# Designing a nanobody against a bacterial GIY-YIG domain-containing protein

Target sequence: MAIVYILFSETTNKIYTGSSHENDFSVRLKSHNAGKVRSTKFGKPWKLIHKEDFLTYNEARKRELFLKTGAGRNWIKNSVKIR

Starting nanobody, numbered sequentially along the chain: QVQLVESGGGVVQPGRSLRLSCAASGSGYEIIAMGWYRQAPGKQRELVASIFIEFGRTNYADSVKGRFTISRDNSKNTMYLQMNSLKPEDTAVYYCYAAAIPPDDDDPDEADEYWGQGTQVTVSS

Predicted complex (target, then binder):
Amino acid sequence: MAIVYILFSETTNKIYTGSSHENDFSVRLKSHNAGKVRSTKFGKPWKLIHKEDFLTYNEARKRELFLKTGAGRNWIKNSVKIR
Amino acid sequence: QVQLVESGGGVVQPGRSLRLSCAASGSGYEIIAMGWYRQAPGKQRELVASIFIEFGRTNYADSVKGRFTISRDNSKNTMYLQMNSLKPEDTAVYYCYAAAIPPDDDDPDEADEYWGQGTQVTVSS
């Protein structure tokens, strides 16, 4: 079981897209908010705004890669509410 | 590398329909998404429609929702855009788009993006 997640930073008004095994997600979010992840260090705190579940990590990884493209970011803009 | 070949463009009257086709090929590449962008003269290229191939998740620009349908042939890397109720503002060069994973990268940090050469669609009375 795996997930794709989208985080939002009110500090920078940016999003971050990532994937993890389901069991690892809470540790991953904690690491982002502890400043332990270089790509998200300046945007603390990060808020989960979107989550998708997948049977396999490979499926989640493909989704993550798509969401990081221009077409994927367009999908996010149209489909994901920032709360 | 992925190669994209479009067909089906042309000149039509408002209210008519066209169907665009895009054939994709690329030895060993895994295509994870396909779509259509368009660019009218003097405007930025914009996404018209996309499909994320896993589970067939689609996305459309607001201006084409309800009129255009993206679809894909299950047996091949061929994608279609059915364009109904065409309007003069749909006049543009339409580009096939694909996102793909290279064959030798077990843990890629990004997908490669490809565009076709474009096909002209002109809607005028």

All structures and effects described here come from computation, not from experiment.

## Mutant 1

Q: Is the D109G nanobody predicted to bind more strongly or more weakly than the starting design?

A: Neither, about on par. D109 in CDR3 only grazes the target's R61 and L65, and glycine does likewise, so this side chain seems to contribute little. The starting sequence remains the working design.

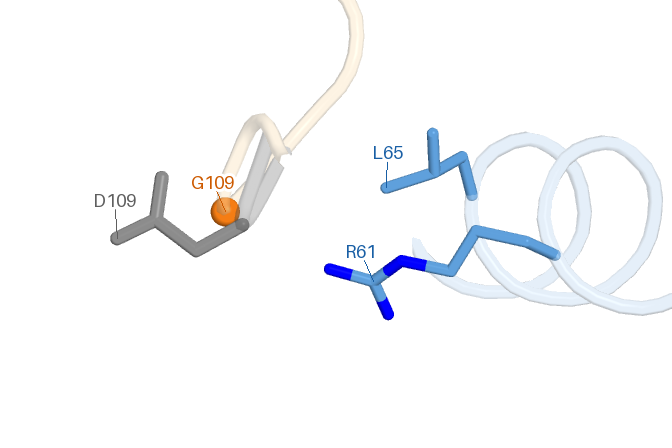
D109G near target R61 and L65, with the old side chain gray, the new one orange and target residues blue. Dashes in these pictures mark polar contacts in a single prediction; the description keeps to bonds found in a majority of the models.

## Mutant 2

Q: Do S50Q, F55W and P108S together leave predicted binding increased, decreased or unchanged?

A: Greatly decreased, with no reliable pose. In the working design, CDR2's S50 skims target F66 and F55 rests on target F54, while the backbone of P108 in CDR3 hydrogen-bonds to target R61. Larger side chains or a looser loop could be responsible.

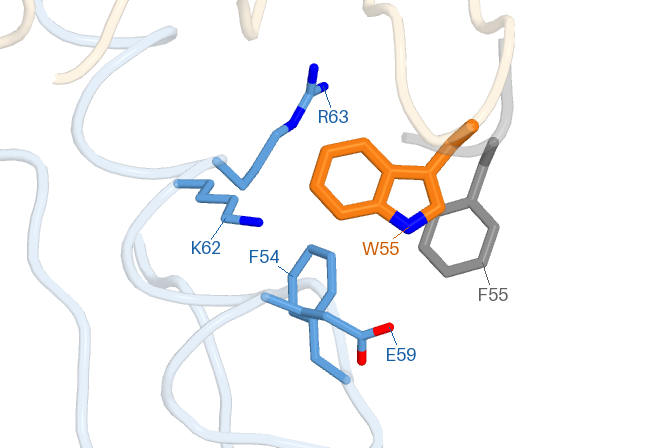
F55W overlaid on the earlier pose, with target F54, E59, K62 and R63.

## Mutant 3

Q: What is the likely effect of E54R?

A: Likely a large loss in binding. The binder's E54, in CDR2, lies near the like-charged target E59, so reversing its charge looks attractive. Yet the mutant cannot be placed with confidence. Perhaps the long, positive arginine is unwelcome near the target's K62.

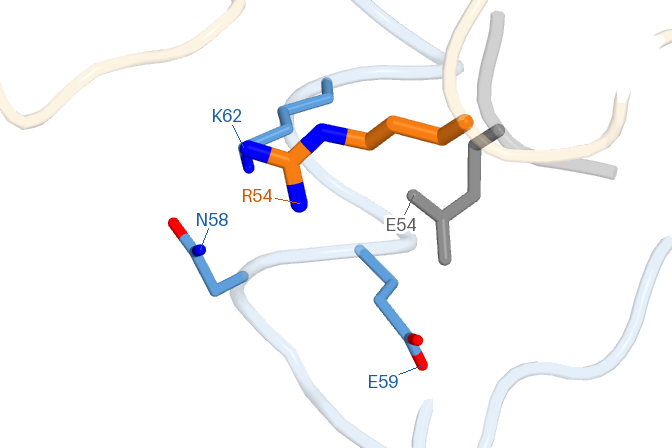
E54R overlaid on the earlier pose, with target N58, E59 and K62.

## Mutant 4

Q: Is the mutant with I32T, R57K and N59Y a predicted improvement?

A: No, a big step backward, leaving the pose uncertain. I32 in CDR1 normally packs against target K62, L65 and F66. In CDR2, R57 forms a salt bridge with target E52, while N59 hydrogen-bonds to target N74 and N78 and leans on W75. Disturbing any of these could be costly.

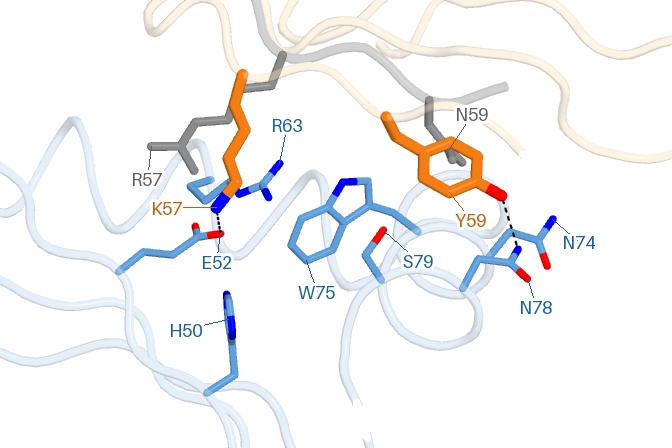
N59Y and R57K with target H50, E52, R63, N74, W75, N78 and S79.

## Mutant 5

Q: Is Y97F predicted to be a stronger or weaker binder than the working design?

A: Weaker. Y97 in CDR3 sits against target A71 and hydrogen-bonds to T69 in a target loop. Phenylalanine keeps the ring but lacks the hydroxyl, and no dependable pose emerges, suggesting that the polar tip helps here.

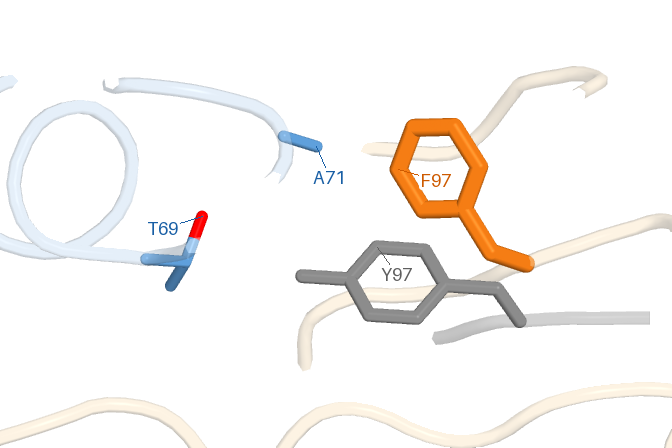
Y97F beside target T69 and A71.

## Mutant 6

Q: How should we classify the effect of Y97L, A99V and E113W on predicted binding?

A: Sharply decreased, with no clear binding position. All lie in CDR3 around target T69, which Y97 hydrogen-bonds to, A99 brushes and E113 packs against. Losing the tyrosine may hurt again, and the larger neighbours may crowd the loop.

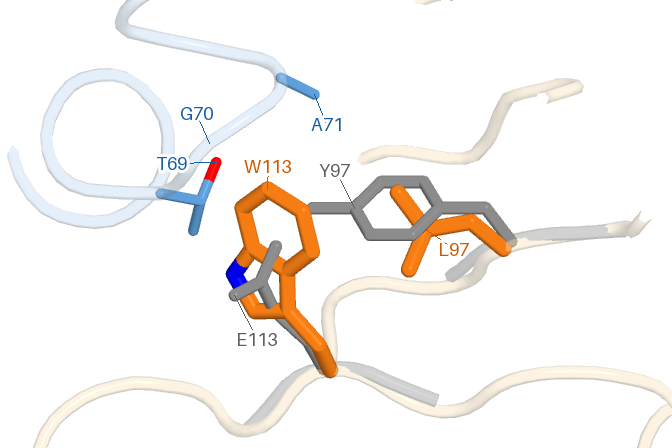
E113W and Y97L overlaid on the earlier pose, with target T69, G70 and A71.

## Mutant 7

Q: What is F52L likely to do?

A: Likely weaken binding a great deal. The binder's F52, in CDR2, lies against K62, R63 and F66 on a target helix. Leucine is also hydrophobic, but the pose becomes unreliable. A broad, flat ring probably covers F66 and the carbon stems of the basic residues better.

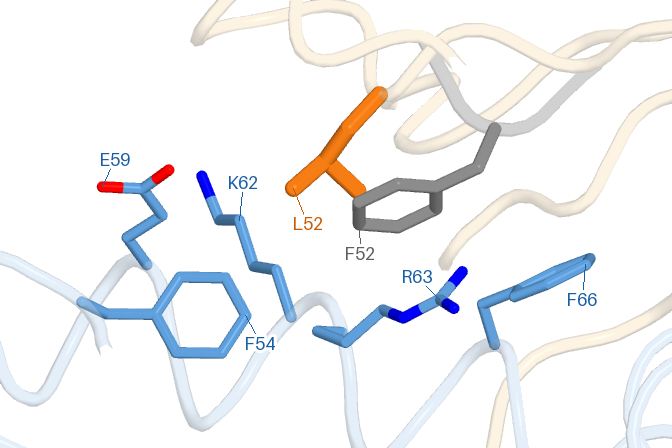
F52L with target F54, E59, K62, R63 and F66.

## Mutant 8

Q: Are F55Y, N59Y and E113Y predicted to improve on the working design?

A: No, they are a major setback, and the complex is left unresolved. Tyrosines replace the binder residues touching target F54, the N74/W75/N78 patch and T69. Added bulk may be the trouble, though we cannot say where.

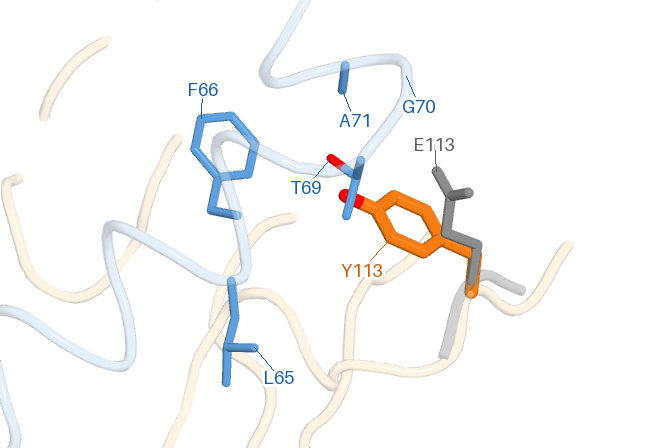
E113Y overlaid on the earlier pose, with target L65, F66, T69, G70 and A71.

## Mutant 9

Q: Should F52Q, F55L and I101V give a stronger or weaker binder?

A: Much weaker, by prediction, with no trustworthy pose. The replacements remove the binder's rings facing target F66 and F54 and shorten CDR3's I101, which rests on target L65. Mutant 7 suggests that losing F52 could be enough.

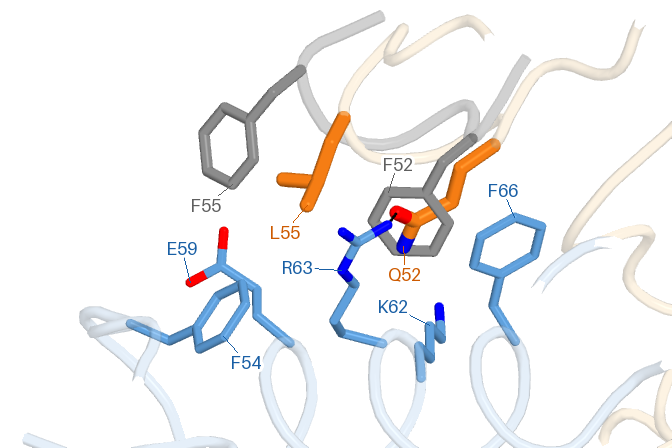
F52Q and F55L with target F54, E59, K62, R63 and F66.

## Mutant 10

Q: With N59L, is computed binding increased, decreased or unchanged?

A: Heavily decreased, and the nanobody finds no convincing position. Leucine is close to asparagine in size, but its side chain cannot hydrogen-bond to target N74 and N78. Even beside the target's W75, this position appears to need polar partners.

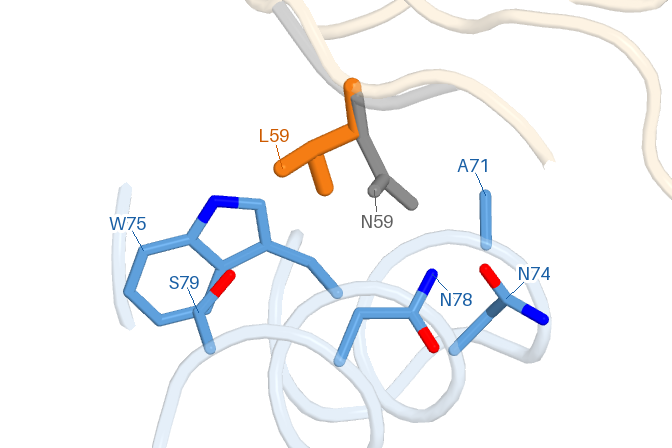
N59L overlaid on the earlier pose, with target A71, N74, W75, N78 and S79.

## Mutant 11

Q: What effect should we expect from E54L?

A: Likely a gain in binding. The binder's glutamate faced a like charge in target E59, whereas leucine packs against that residue. Given arginine's result, the benefit seems to come from removing the repulsion with a neutral side chain that fits. This becomes the working design.

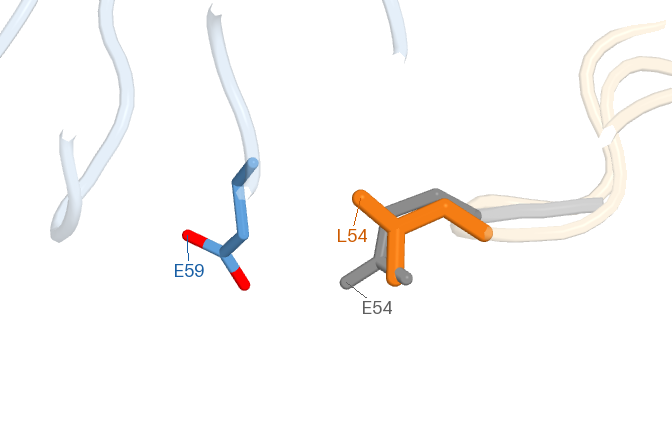
E54L next to target E59.

## Mutant 12

Q: Would R57E, T58F and E110D be a predicted improvement?

A: No, a long step backward, with the placement in doubt. The binder's R57 sits near the like-charged target R63 but pairs with target E52, which a glutamate would repel. That is a plausible cause, though untested alone. T58 in CDR2 and E110 in CDR3 only skirt target W75 and L65, respectively.

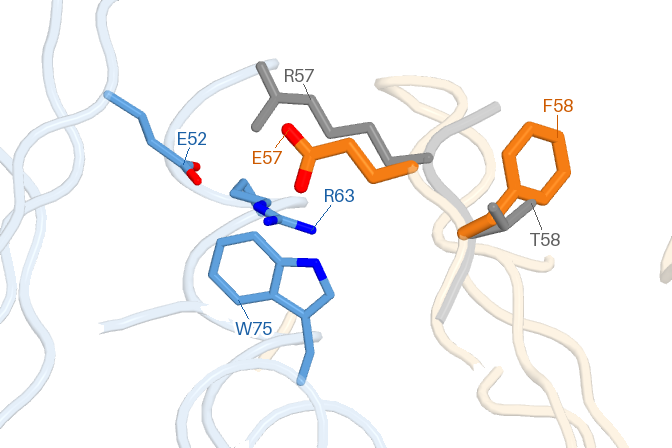
R57E and T58F overlaid on the earlier pose, with target E52, R63 and W75.

## Mutant 13

Q: Is the mutant with F55D, D106P and D109E expected to bind more strongly or more weakly?

A: Much more strongly. The binder's F55 packed against target F54, while D55 makes no lasting contact; L54 now touches that ring as well as target E59. In CDR3, position 106 has no steady contact before or after, and E109 grazes target R61 and L65 as D109 did. Proline might stiffen the loop, but the contacts do not explain the gain. All three replacements enter the working design.

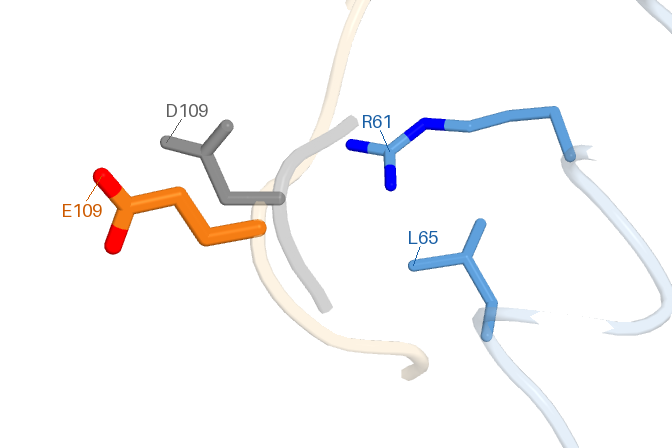
D109E near target R61 and L65.

## Mutant 14

Q: Does N59T increase predicted binding, decrease it or leave it unchanged?

A: It decreases it. Threonine keeps the packing on target W75 and the hydrogen bond to N78, but loses the bond to N74. Asparagine's longer amide seems better able to reach both partners.

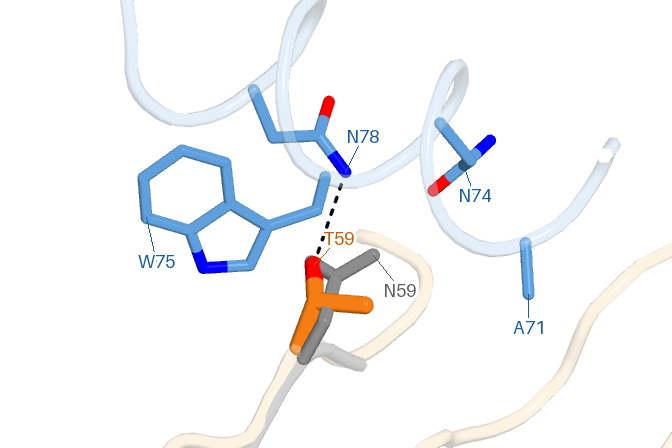
N59T with target A71, N74, W75 and N78.

## Mutant 15

Q: What is the likely effect of P103R, D107E and P108V in CDR3?

A: Likely no real change. Position 103 stays clear of the target, and E107 loses D107's salt bridge to target R61. V108 retains the backbone hydrogen bond to R61, which needs no particular side chain. The salt bridge may be dispensable, or its loss offset. The working design stands.

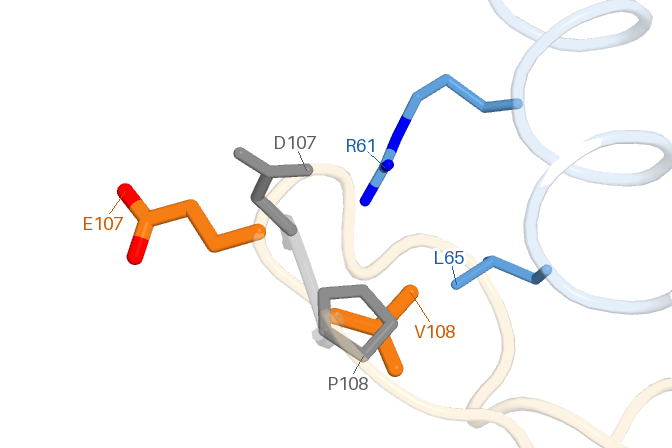
P108V and D107E with target R61 and L65.

## Mutant 16

Q: Do L54E, D55F and P103R improve on the working design in the prediction?

A: No, they are a step backward. The binder's E54 again faces the charge of target E59, F55 returns to target F54, and R103 makes no steady contact. Elsewhere, I101 loses its packing on target L65, while Y97 regains a hydrogen bond to target T69 that the working design lacks. The result fits a preference for L54 and D55 without separating their contributions.

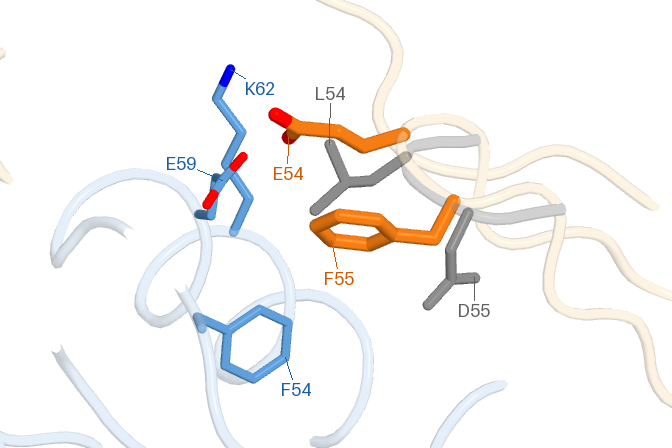
L54E and D55F with target F54, E59 and K62.

## Mutant 17

Q: Are A33P, S50N and L54V predicted to make a stronger or weaker binder?

A: Far weaker, with no credible pose. In the working design, CDR1's A33 packs against target F66, S50 skims target F66 and A71, and L54 meets target F54 and E59. Proline could distort the backbone, asparagine could crowd F66, or valine could fall short.

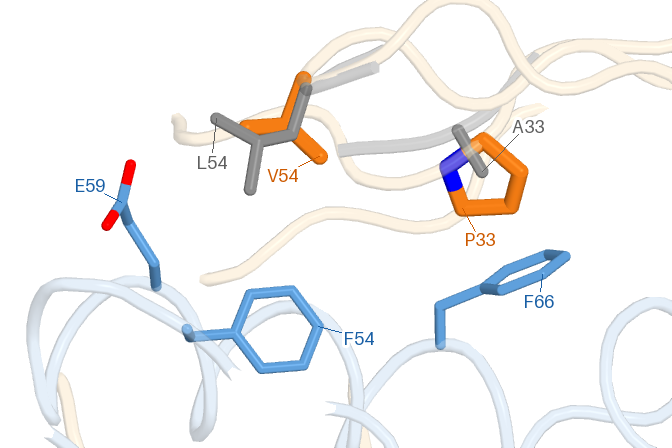
L54V and A33P overlaid on the earlier pose, with target F54, E59 and F66.

## What this target wants

The best design is mutant 13, carrying E54L, F55D, D106P and D109E. Its modelled interface is confident, and it is predicted to bind far better than the starting nanobody.

Final sequence: QVQLVESGGGVVQPGRSLRLSCAASGSGYEIIAMGWYRQAPGKQRELVASIFILDGRTNYADSVKGRFTISRDNSKNTMYLQMNSLKPEDTAVYYCYAAAIPPDDPDPEEADEYWGQGTQVTVSS

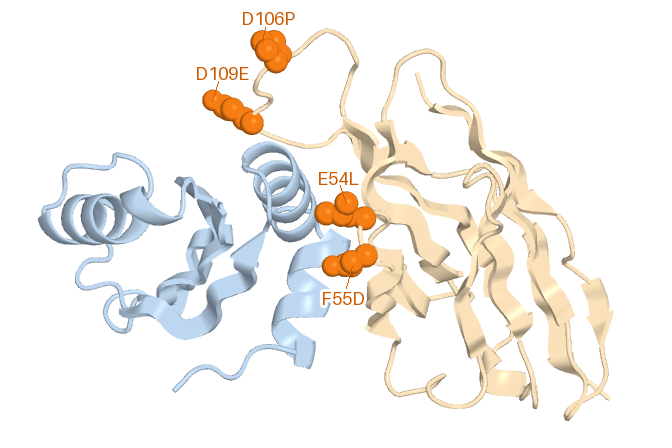
The final complex, with the target pale blue, the binder pale orange and side chains that differ from the start as orange spheres.

The predictions favor hydrophobic cover for the target helix bearing K62, L65 and F66. The binder supplies this with an aromatic F52, supported by I32, A33 and I101. Nearby they favor a neutral leucine at binder position 54, against target F54 and E59, and an asparagine at 59 to hydrogen-bond to target N74 and N78. Tyrosine is preferred to phenylalanine at 97, beside target A71, although its hydrogen bond to T69 is absent from the final model.

The binder's E30 and R57 form salt bridges with target K62 and E52, framework L47 rests on target A71 and N74, and E113 meets target T69. None was changed alone, so their individual worth is unknown. D55, P106 and E109 are favored as a set, while binder positions 103 and 107 to 109 appear more tolerant.

The predictions argue against glutamate or arginine at binder position 54, losing the ring at 52, and trading the amide at 59 for a shorter or nonpolar side chain. Combinations that add bulk at the interface also fare poorly.